# A nanobody against the plasmid stabilization system protein of Clostridium thermobutyricum

Target sequence: MSIDVKFSDHAIERVKKRLGLNKKALERHIVKVVSDGVRFDELKGKLKQYATSLYYRKNIYPKIIVYNRFIYLFDDENVLITICYVPSELIKSADQQQKYKIKKVV

Starting nanobody, numbered sequentially along the chain: DVQLVESGGGVVQPGGSLRLSCVASGYTVSSLFMGWYRQAPGKEREKVAHIAFNGNTGYADSAKGRFTISRDESKNTVYLQMNSLRPEDTAAYYCRASTSNTFPLYWGQGTLVTVSS

Predicted complex (target, then binder):
Amino acid sequence: MSIDVKFSDHAIERVKKRLGLNKKALERHIVKVVSDGVRFDELKGKLKQYATSLYYRKNIYPKIIVYNRFIYLFDDENVLITICYVPSELIKSADQQQKYKIKKVV
Amino acid sequence: DVQLVESGGGVVQPGGSLRLSCVASGYTVSSLFMGWYRQAPGKEREKVAHIAFNGNTGYADSAKGRFTISRDESKNTVYLQMNSLRPEDTAAYYCRASTSNTFPLYWGQGTLVTVSS
Repeated sequence: MSIDVKFSDHAIERVKKRLGLNKKALERHIVKVVSDGVRFDELKGKLKQYATSLYYRKNIYPKIIVYNRFIYLFDDENVLITICYVPSELIKSADQQQKYKIKKVV
Repeated sequence: DVQLVESGGGVVQPGGSLRLSCVASGYTVSSLFMGWYRQAPGKEREKVAHIAFNGNTGYADSAKGRFTISRDESKNTVYLQMNSLRPEDTAAYYCRASTSNTFPLYWGQGTLVTVSS
């Protein structure tokens, strides 16, 4: 799979602050996010509702991936624009959906 | 897989108009984030316009007021109406689709627009 992901300056700063990753490490990390993350159409329940509120409210994030308790927001050109924490009340749901995604890949 | 086929390019005089078409297959156009891009010789490819899943549109500064993106769901087609064309609009024009369900970006093969006297 060819990965063509660019990063906004804002995303680089957010990732460094919140994940402790520099840009080189982010480049490796984002491959796992894209391959293993739960995509918008795979999301269920209240986590889907929350992601939908981000999507329609802004209308600038056509791609949303949830991976390891973070939400990754991409524009229509596959530029990572920002990351957000999964809300605390949805962490269990996010963990369960992440586990289900890994099982389906196999 | 999304396949995109552009048409409608050609040679036109300054001040003229052209309508480009992008026929999509594999997905309904309302499920695609569609954009028009262009690349002039020796330059990087640049965005011209987009139409989001909900029909909201956006334009590059160079296109505002002259170009209109629209879609026709019955024909699974996205259009770029280009008015008041200038020589600097000369480029290969590409249709691009993005989905929320897949990560890859999908490109058409392009259609050539030449604006000259």

All structures and binding outcomes here are computed predictions, not measurements.

## CDR3 and its CDR2 neighbours

Q: In the nanobody, N56 of CDR2 grazes the target's N59, and S100 of CDR3 grazes its F40 and P62. Do N56->G and S100->P give the target a stronger partner than the starting design?

A: No, a weaker one is predicted, with no reliable placement on the target. Glycine loosens a backbone and proline restricts it, so altered loop shape may be responsible. The starting design remains the current lead.

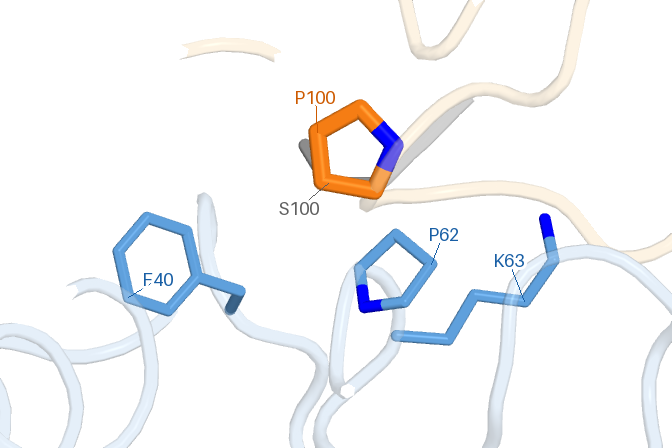
S100->P beside the target's F40, P62 and K63, with the old side chain gray, the new one orange and target residues blue. Only one of the repeated predictions is pictured each time, with dashes for its possible hydrogen bonds; the discussion ignores those that don't recur across predictions.

Q: In CDR3, S98 rests against the target's D76 and T99 brushes its K63. F103 packs among target residues V5, V34, K63, I65, F74 and N78, with backbone hydrogen bonds to K63 and N78. Do S98->H, T99->Q and F103->D strengthen, weaken or preserve binding?

A: They weaken it greatly, by this estimate, and the binding geometry is uncertain. Putting a charged aspartate among largely hydrophobic residues is a plausible cause.

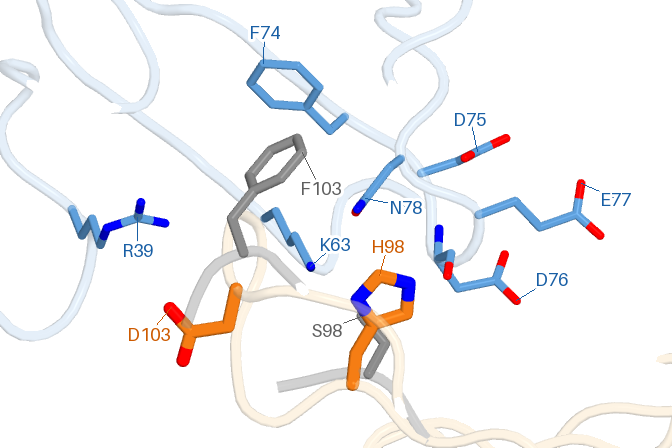
F103->D and S98->H, overlaid on the earlier pose, near the target's K63, F74, D76 and N78.

Q: Nanobody S100 lies at the edge of the target's F40 and P62, and N101 rests on its D41. What is the effect of S100->E and N101->D?

A: Strongly negative, in the prediction. No dependable pose emerges, but both new side chains are acidic and could repel the target's D41.

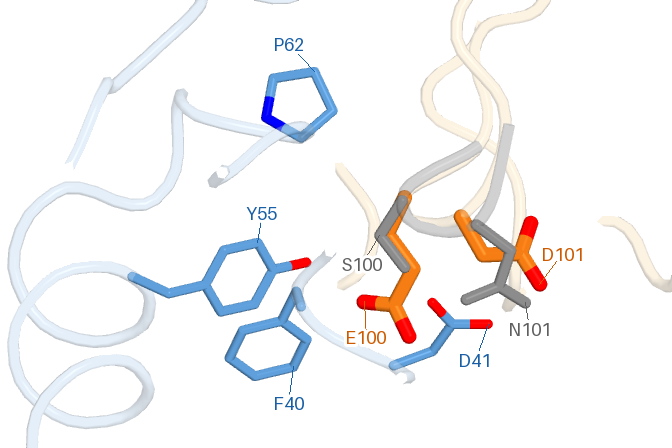
S100->E and N101->D with the target's F40, D41, Y55 and P62.

Q: Beside the lightly engaged S100, F103 fills the hydrophobic patch around the target's V34 and F74, and L105 lies against its E77 and N78. Weaker or stronger: the binder with S100->T, F103->L and L105->V?

A: Much weaker, as modelled, and its position is unresolved. Leucine and valine are smaller than the residues they replace, so lost packing may outweigh keeping both positions hydrophobic.

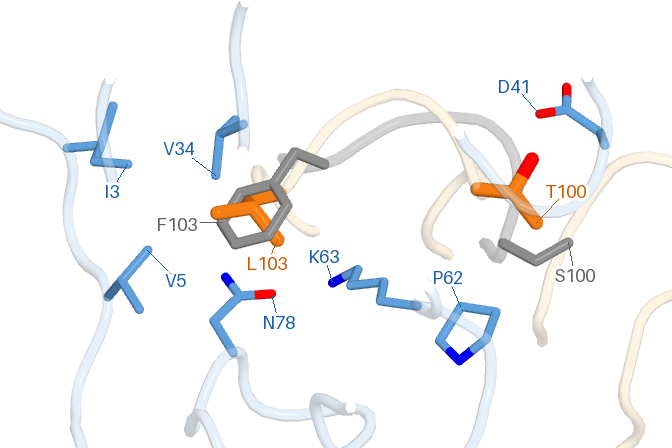
F103->L and S100->T with the target's V5, V34, P62 and N78.

Q: Nanobody N56 skims the target's N59, N101 contacts its D41, and T102 makes a backbone hydrogen bond to its K63. Do N56->G, N101->S and T102->D make the nanobody bind better?

A: No, it is expected to bind worse, with no trustworthy pose. Serine may reach the target's D41 less well, while aspartate brings negative charge close to it.

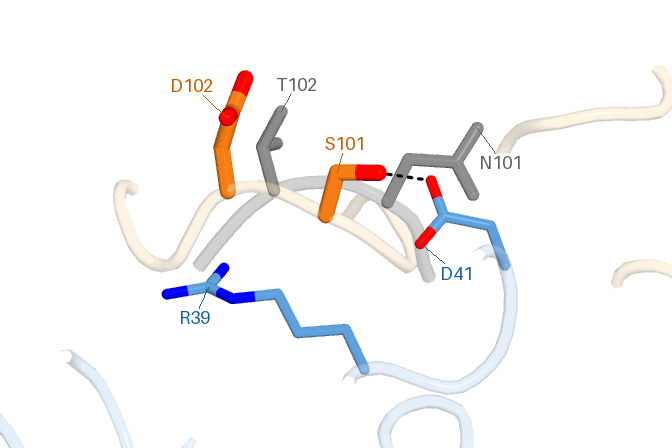
N101->S and T102->D near the target's R39 and D41.

Q: Do N56->G and N101->S, at those same contacts with the target's N59 and D41, give a stronger partner than the current lead when T102 is left alone?

A: No, a weaker one is again predicted, also without a clear pose. The loss therefore does not require T102->D, though either asparagine could be the one that matters.

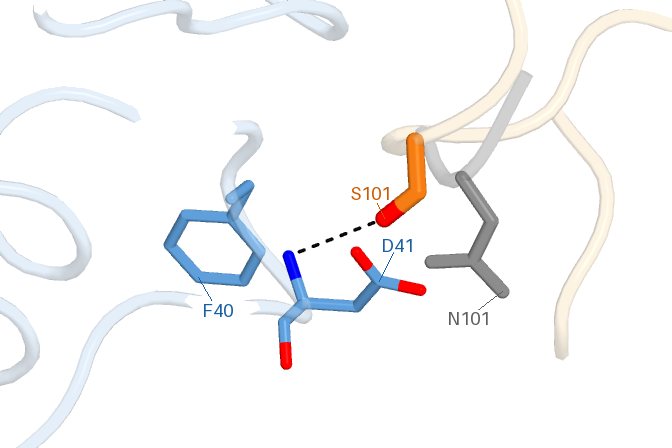
N101->S beside the target's F40 and D41.

## CDR2 and the contacts around the target's K63

Q: In CDR2, F53 lies against the target's Y55 and P62, while S98 of CDR3 meets its D76. Do F53->L and S98->G strengthen, weaken or preserve binding?

A: They weaken it, by this estimate, and the variant cannot be placed reliably. Glycine gives up the side chain facing the target's D76 and may loosen CDR3, but the loss of the ring at 53 could also contribute.

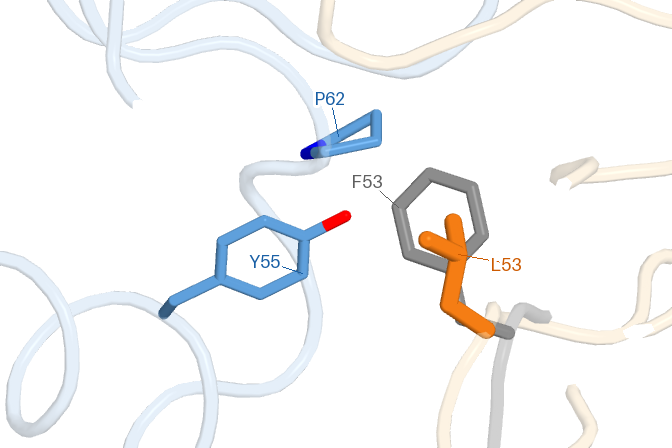
F53->L beside the target's Y55 and P62.

Q: A52 of CDR2 only just reaches the target's N59, and T102 bonds through its backbone to the target's K63. What is the effect of A52->S and T102->I?

A: Negative, according to the prediction, with the pose in doubt. Isoleucine can make the same backbone bond as threonine, so the old contacts offer no clear explanation.

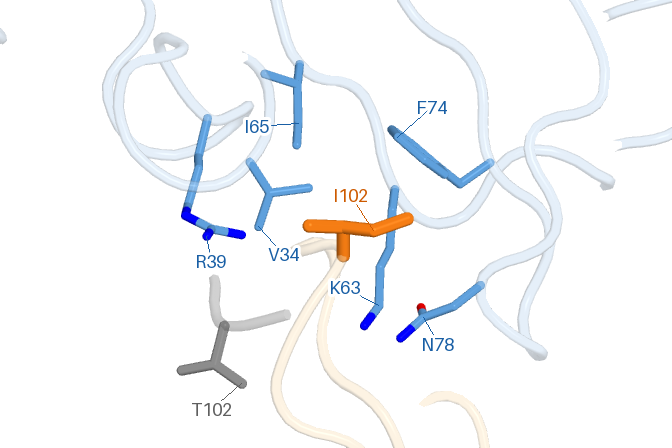
T102->I, overlaid on the earlier pose, near the target's V34, R39, K63 and N78.

Q: Nanobody F53 covers the target's Y55 and P62, N54 hydrogen-bonds to its N59, and S98 adjoins its D76. Weaker or stronger: the binder with F53->G, N54->W and S98->R?

A: Far weaker, as computed, with no settled arrangement. Tryptophan probably cannot reproduce the small amide's hydrogen bond, and arginine may be too large for position 98 despite the nearby acid.

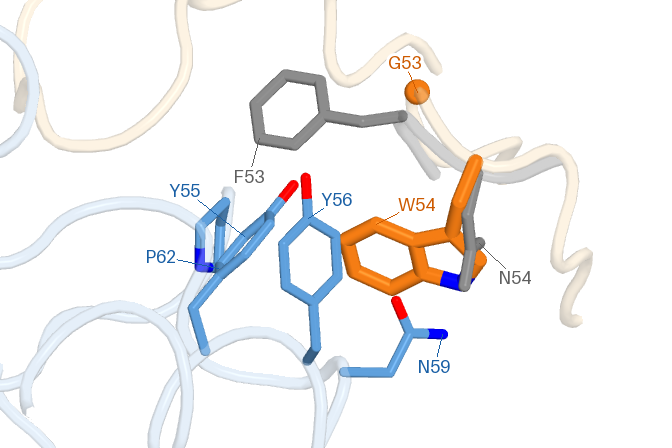
N54->W and F53->G, overlaid on the earlier pose, with the target's Y55, Y56, N59 and P62.

Q: Nanobody F53 contacts the target's Y55 and P62, T99 brushes its K63, and L105 leans on its E77 and N78. Do F53->Y, T99->V and L105->T improve binding?

A: No, predicted binding is much worse, and the geometry is unclear. Position 99 loses a hydroxyl and position 105 loses hydrophobic bulk, either of which might unsettle CDR3.

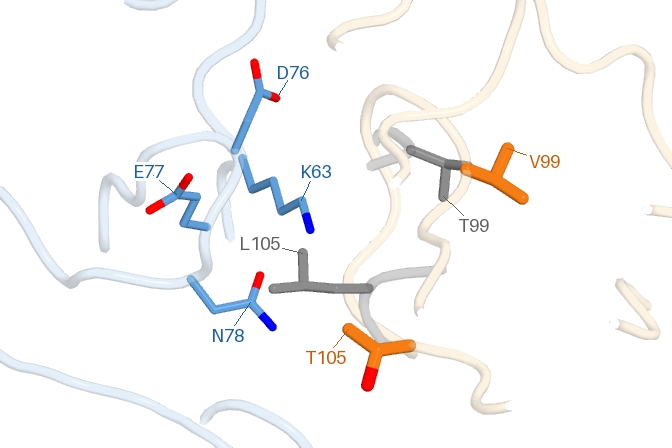
L105->T and T99->V with the target's K63, D76, E77 and N78.

Q: Nanobody F53 sits on the target's Y55 and P62, S98 on its D76, and F103 in the patch around its V34 and F74. Do F53->D, S98->T and F103->W give a stronger partner than the current lead?

A: Yes, a stronger partner is predicted, and all three substitutions enter the new current lead. W103 keeps the backbone bonds to the target's K63 and N78 and packs against its I3, V34, F74 and N78, reaching I3 but leaving V5 and I65. T98 still meets the target's D76 and now packs against and hydrogen-bonds to its K63. D53 has no lasting contact. The larger ring and the added bond are plausible sources of the gain, though neither is tested alone.

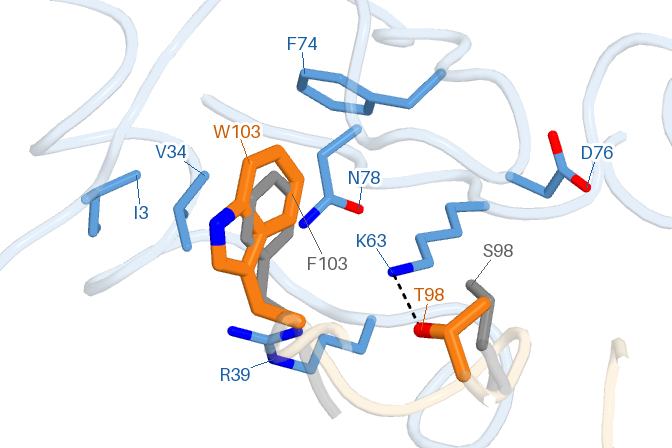
F103->W and S98->T with the target's I3, V34, K63, F74, D76 and N78.

## CDR1 and the surface from the target's Y55 to N78

Q: F33 of CDR1 packs against the target's P62 and D76, D53 has no steady partner, and T102 has its backbone bond to the target's K63. Do F33->L, D53->N and T102->I strengthen, weaken or preserve binding?

A: They weaken it, by this estimate. Yet L33 keeps the old contacts and adds the target's K63, N53 hydrogen-bonds to its Y55, and I102 retains the backbone bond. These contacts do not explain the loss, although both variants carrying T102->I fare worse.

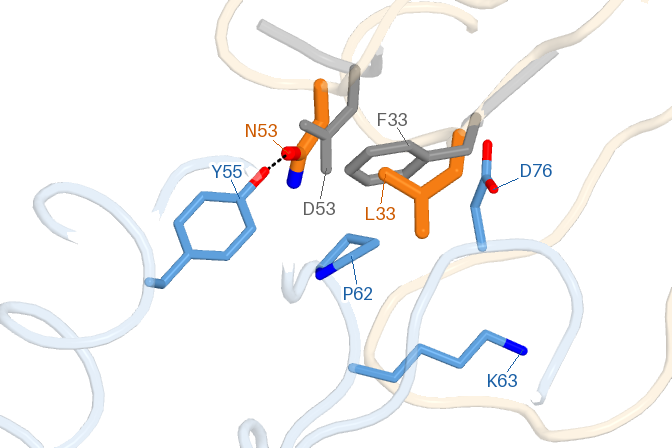
F33->L and D53->N with the target's Y55, P62, K63 and D76.

Q: Nanobody N54 hydrogen-bonds to the target's N59, and L105 rests on its E77 and N78. What is the effect of N54->D and L105->R?

A: Strongly negative, as modelled, with no credible pose. Aspartate loses the amide's ability to donate a hydrogen bond, and arginine may fit poorly at 105 even with the target's E77 close by.

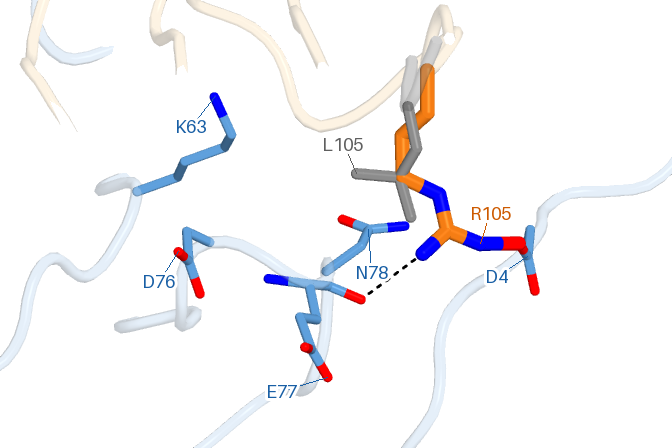
L105->R near the target's D4, D76, E77 and N78.

Q: Nanobody F33 contacts the target's P62 and D76, while A52 scarcely reaches its N59. Weaker or stronger: the binder with F33->L and A52->N?

A: Stronger, in the prediction, and this variant becomes the current lead. L33 adds the target's K63 to its packing, N52 hydrogen-bonds to the backbone of the target's N59, and N54 now packs against its Y55 and Y56. In exchange, nanobody R96 loses a bond to the backbone of the target's D76, and L105 eases away from its E77 and N78. Since F33->L also appears in a weaker variant, N52 anchoring CDR2 is an attractive but unproven explanation.

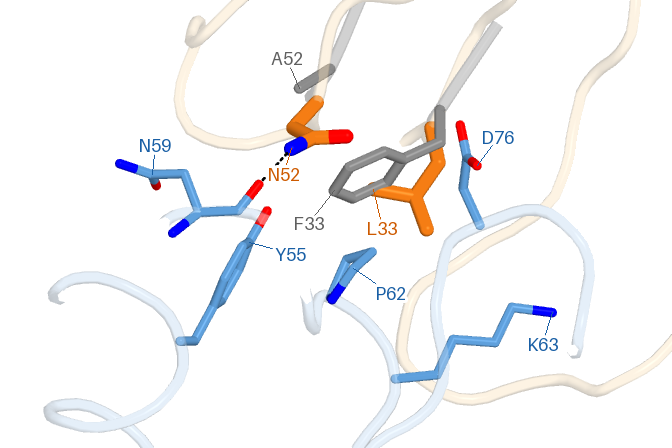
F33->L and A52->N with the target's Y55, N59, P62, K63 and D76.

Q: In the current lead, D53 hydrogen-bonds to the target's Y55, N101 packs on its D41 and bonds to that residue's backbone, and L105 only skims its K63, D76, E77 and N78. Do D53->L, N101->Q and L105->E improve binding?

A: No, it is expected to be much worse, and the placement is unreliable. Leucine cannot make the side-chain hydrogen bond, glutamine may overreach, and glutamate could repel the target's D76 and E77.

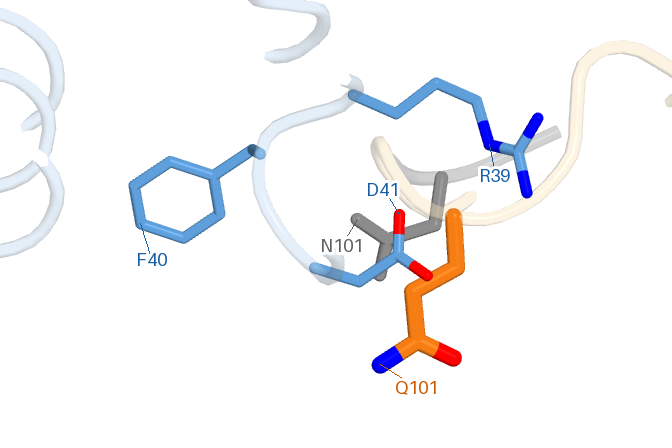
N101->Q beside the target's R39, F40 and D41.

## The target's N59 loop and its neighbours

Q: Nanobody N52 bonds to the backbone of the target's N59, and N56 packs against the same residue. Do N52->T and N56->D give a stronger partner than the current lead?

A: No, a far weaker one is predicted. D56 keeps its contact and L105 regains the target's E77, but T52 loses the hydrogen bond. N54 also lets go of the target's Y55, Y56 and N59, suggesting that these CDR2 asparagines support one another.

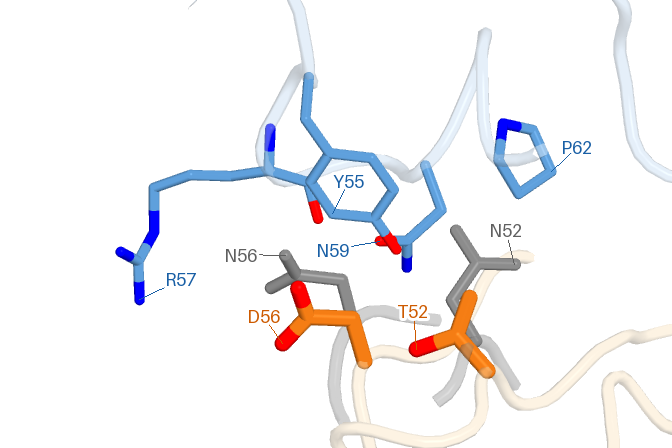
N52->T and N56->D with the target's Y55, R57, N59 and P62.

Q: Nanobody L33 packs against the target's P62, K63 and D76, and T99 grazes its K63. Do L33->M and T99->I strengthen, weaken or preserve binding?

A: They weaken it sharply, by this estimate. M33 loses the target's K63, while I99 still only grazes it. R96, T98 and N101 gain contacts, but N54 stops packing on the target's Y55 and Y56, and N56 on its N59. The nanobody may have shifted at CDR2's expense.

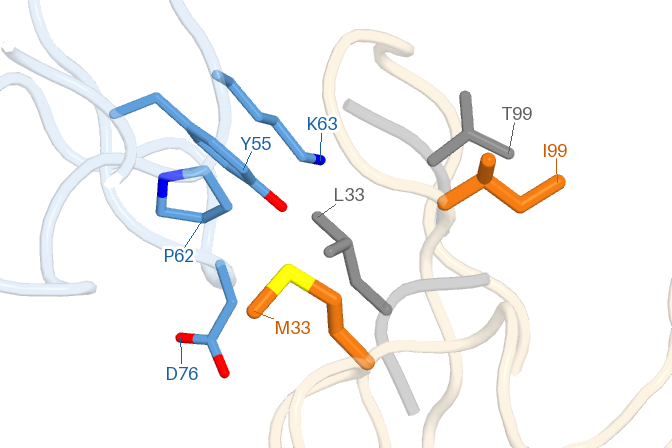
L33->M and T99->I with the target's Y55, P62, K63 and D76.

Q: Nanobody D53 bonds to the target's Y55, N54 bonds to its N59 and packs on its Y55 and Y56, and T98 bonds to and packs on its K63. What is the effect of D53->M, N54->W and T98->W?

A: Strongly negative, as computed, with no well-defined pose. Small polar side chains give way to bulky ones, probably sacrificing hydrogen bonds and crowding the interface.

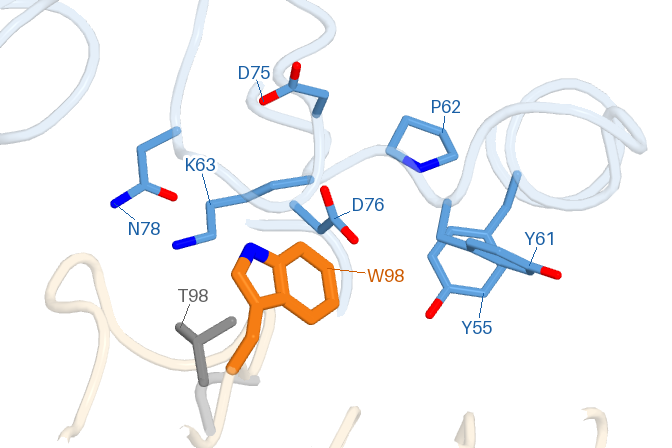
T98->W among the target's Y61, P62, K63 and D76.

Q: Nanobody D53 and T98 hydrogen-bond to the target's Y55 and K63 respectively, and N56 lies against its N59. Weaker or stronger: the binder with D53->F, N56->G and T98->S?

A: Much weaker, in the prediction. F53 packs on the target's Y55 without bonding, G56 hardly reaches its N59, and S98 keeps the bond to its K63 but not the packing. R96 regains its bond to the backbone of the target's D76, but N54 loses the target's Y56 and W103 its backbone bond to K63. Both loops may be seated less snugly.

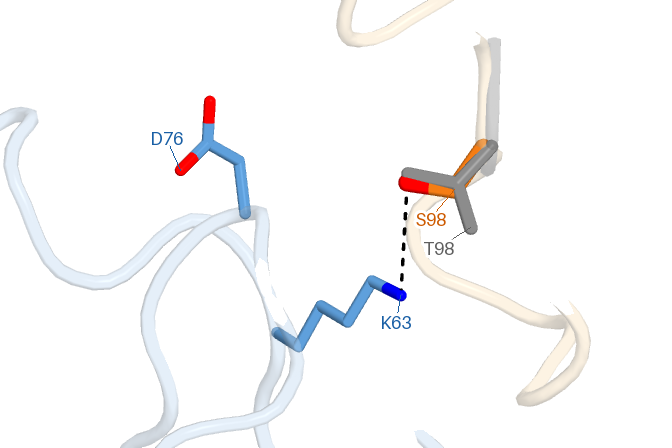
T98->S beside the target's K63 and D76.

## What the target wants from a binder

The best design carries F33->L, A52->N, F53->D, S98->T and F103->W. It is predicted to bind far better than the starting nanobody, with moderate confidence in the modelled interface.

Final sequence: DVQLVESGGGVVQPGGSLRLSCVASGYTVSSLLMGWYRQAPGKEREKVAHINDNGNTGYADSAKGRFTISRDESKNTVYLQMNSLRPEDTAAYYCRATTSNTWPLYWGQGTLVTVSS

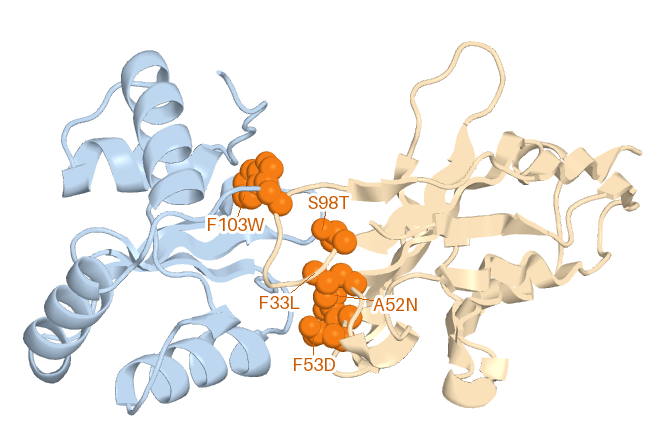
The whole final complex, with the target pale blue, the nanobody pale orange and side chains that differ from the start as orange spheres.

Every variant combines substitutions, so preferences at single positions are inferences. In CDR3, the predictions favor a large aromatic at 103, against the target's I3, V34 and F74, with backbone bonds to its K63 and N78. Around it they favor T98 and T102 bonding to the target's K63, and N101 bonding to the backbone of its D41.

In CDR2, they favor compact polar side chains: N52, N54 and N56 around the target's N59, and D53 bonding to its Y55. In CDR1, leucine at 33 fits against the target's P62, K63 and D76. The target's acidic D76 and E77 are met by nanobody K47 and R96, which form salt bridges to D76, and Y37, which hydrogen-bonds to E77. These three are never varied.

The predictions disfavor variants with a smaller or charged residue at 103, bulky residues at 54 or 98, glycine at 56, or new acids near the target's D41, D76 and E77. They also favor keeping T99, S100 and L105, however light their contacts appear.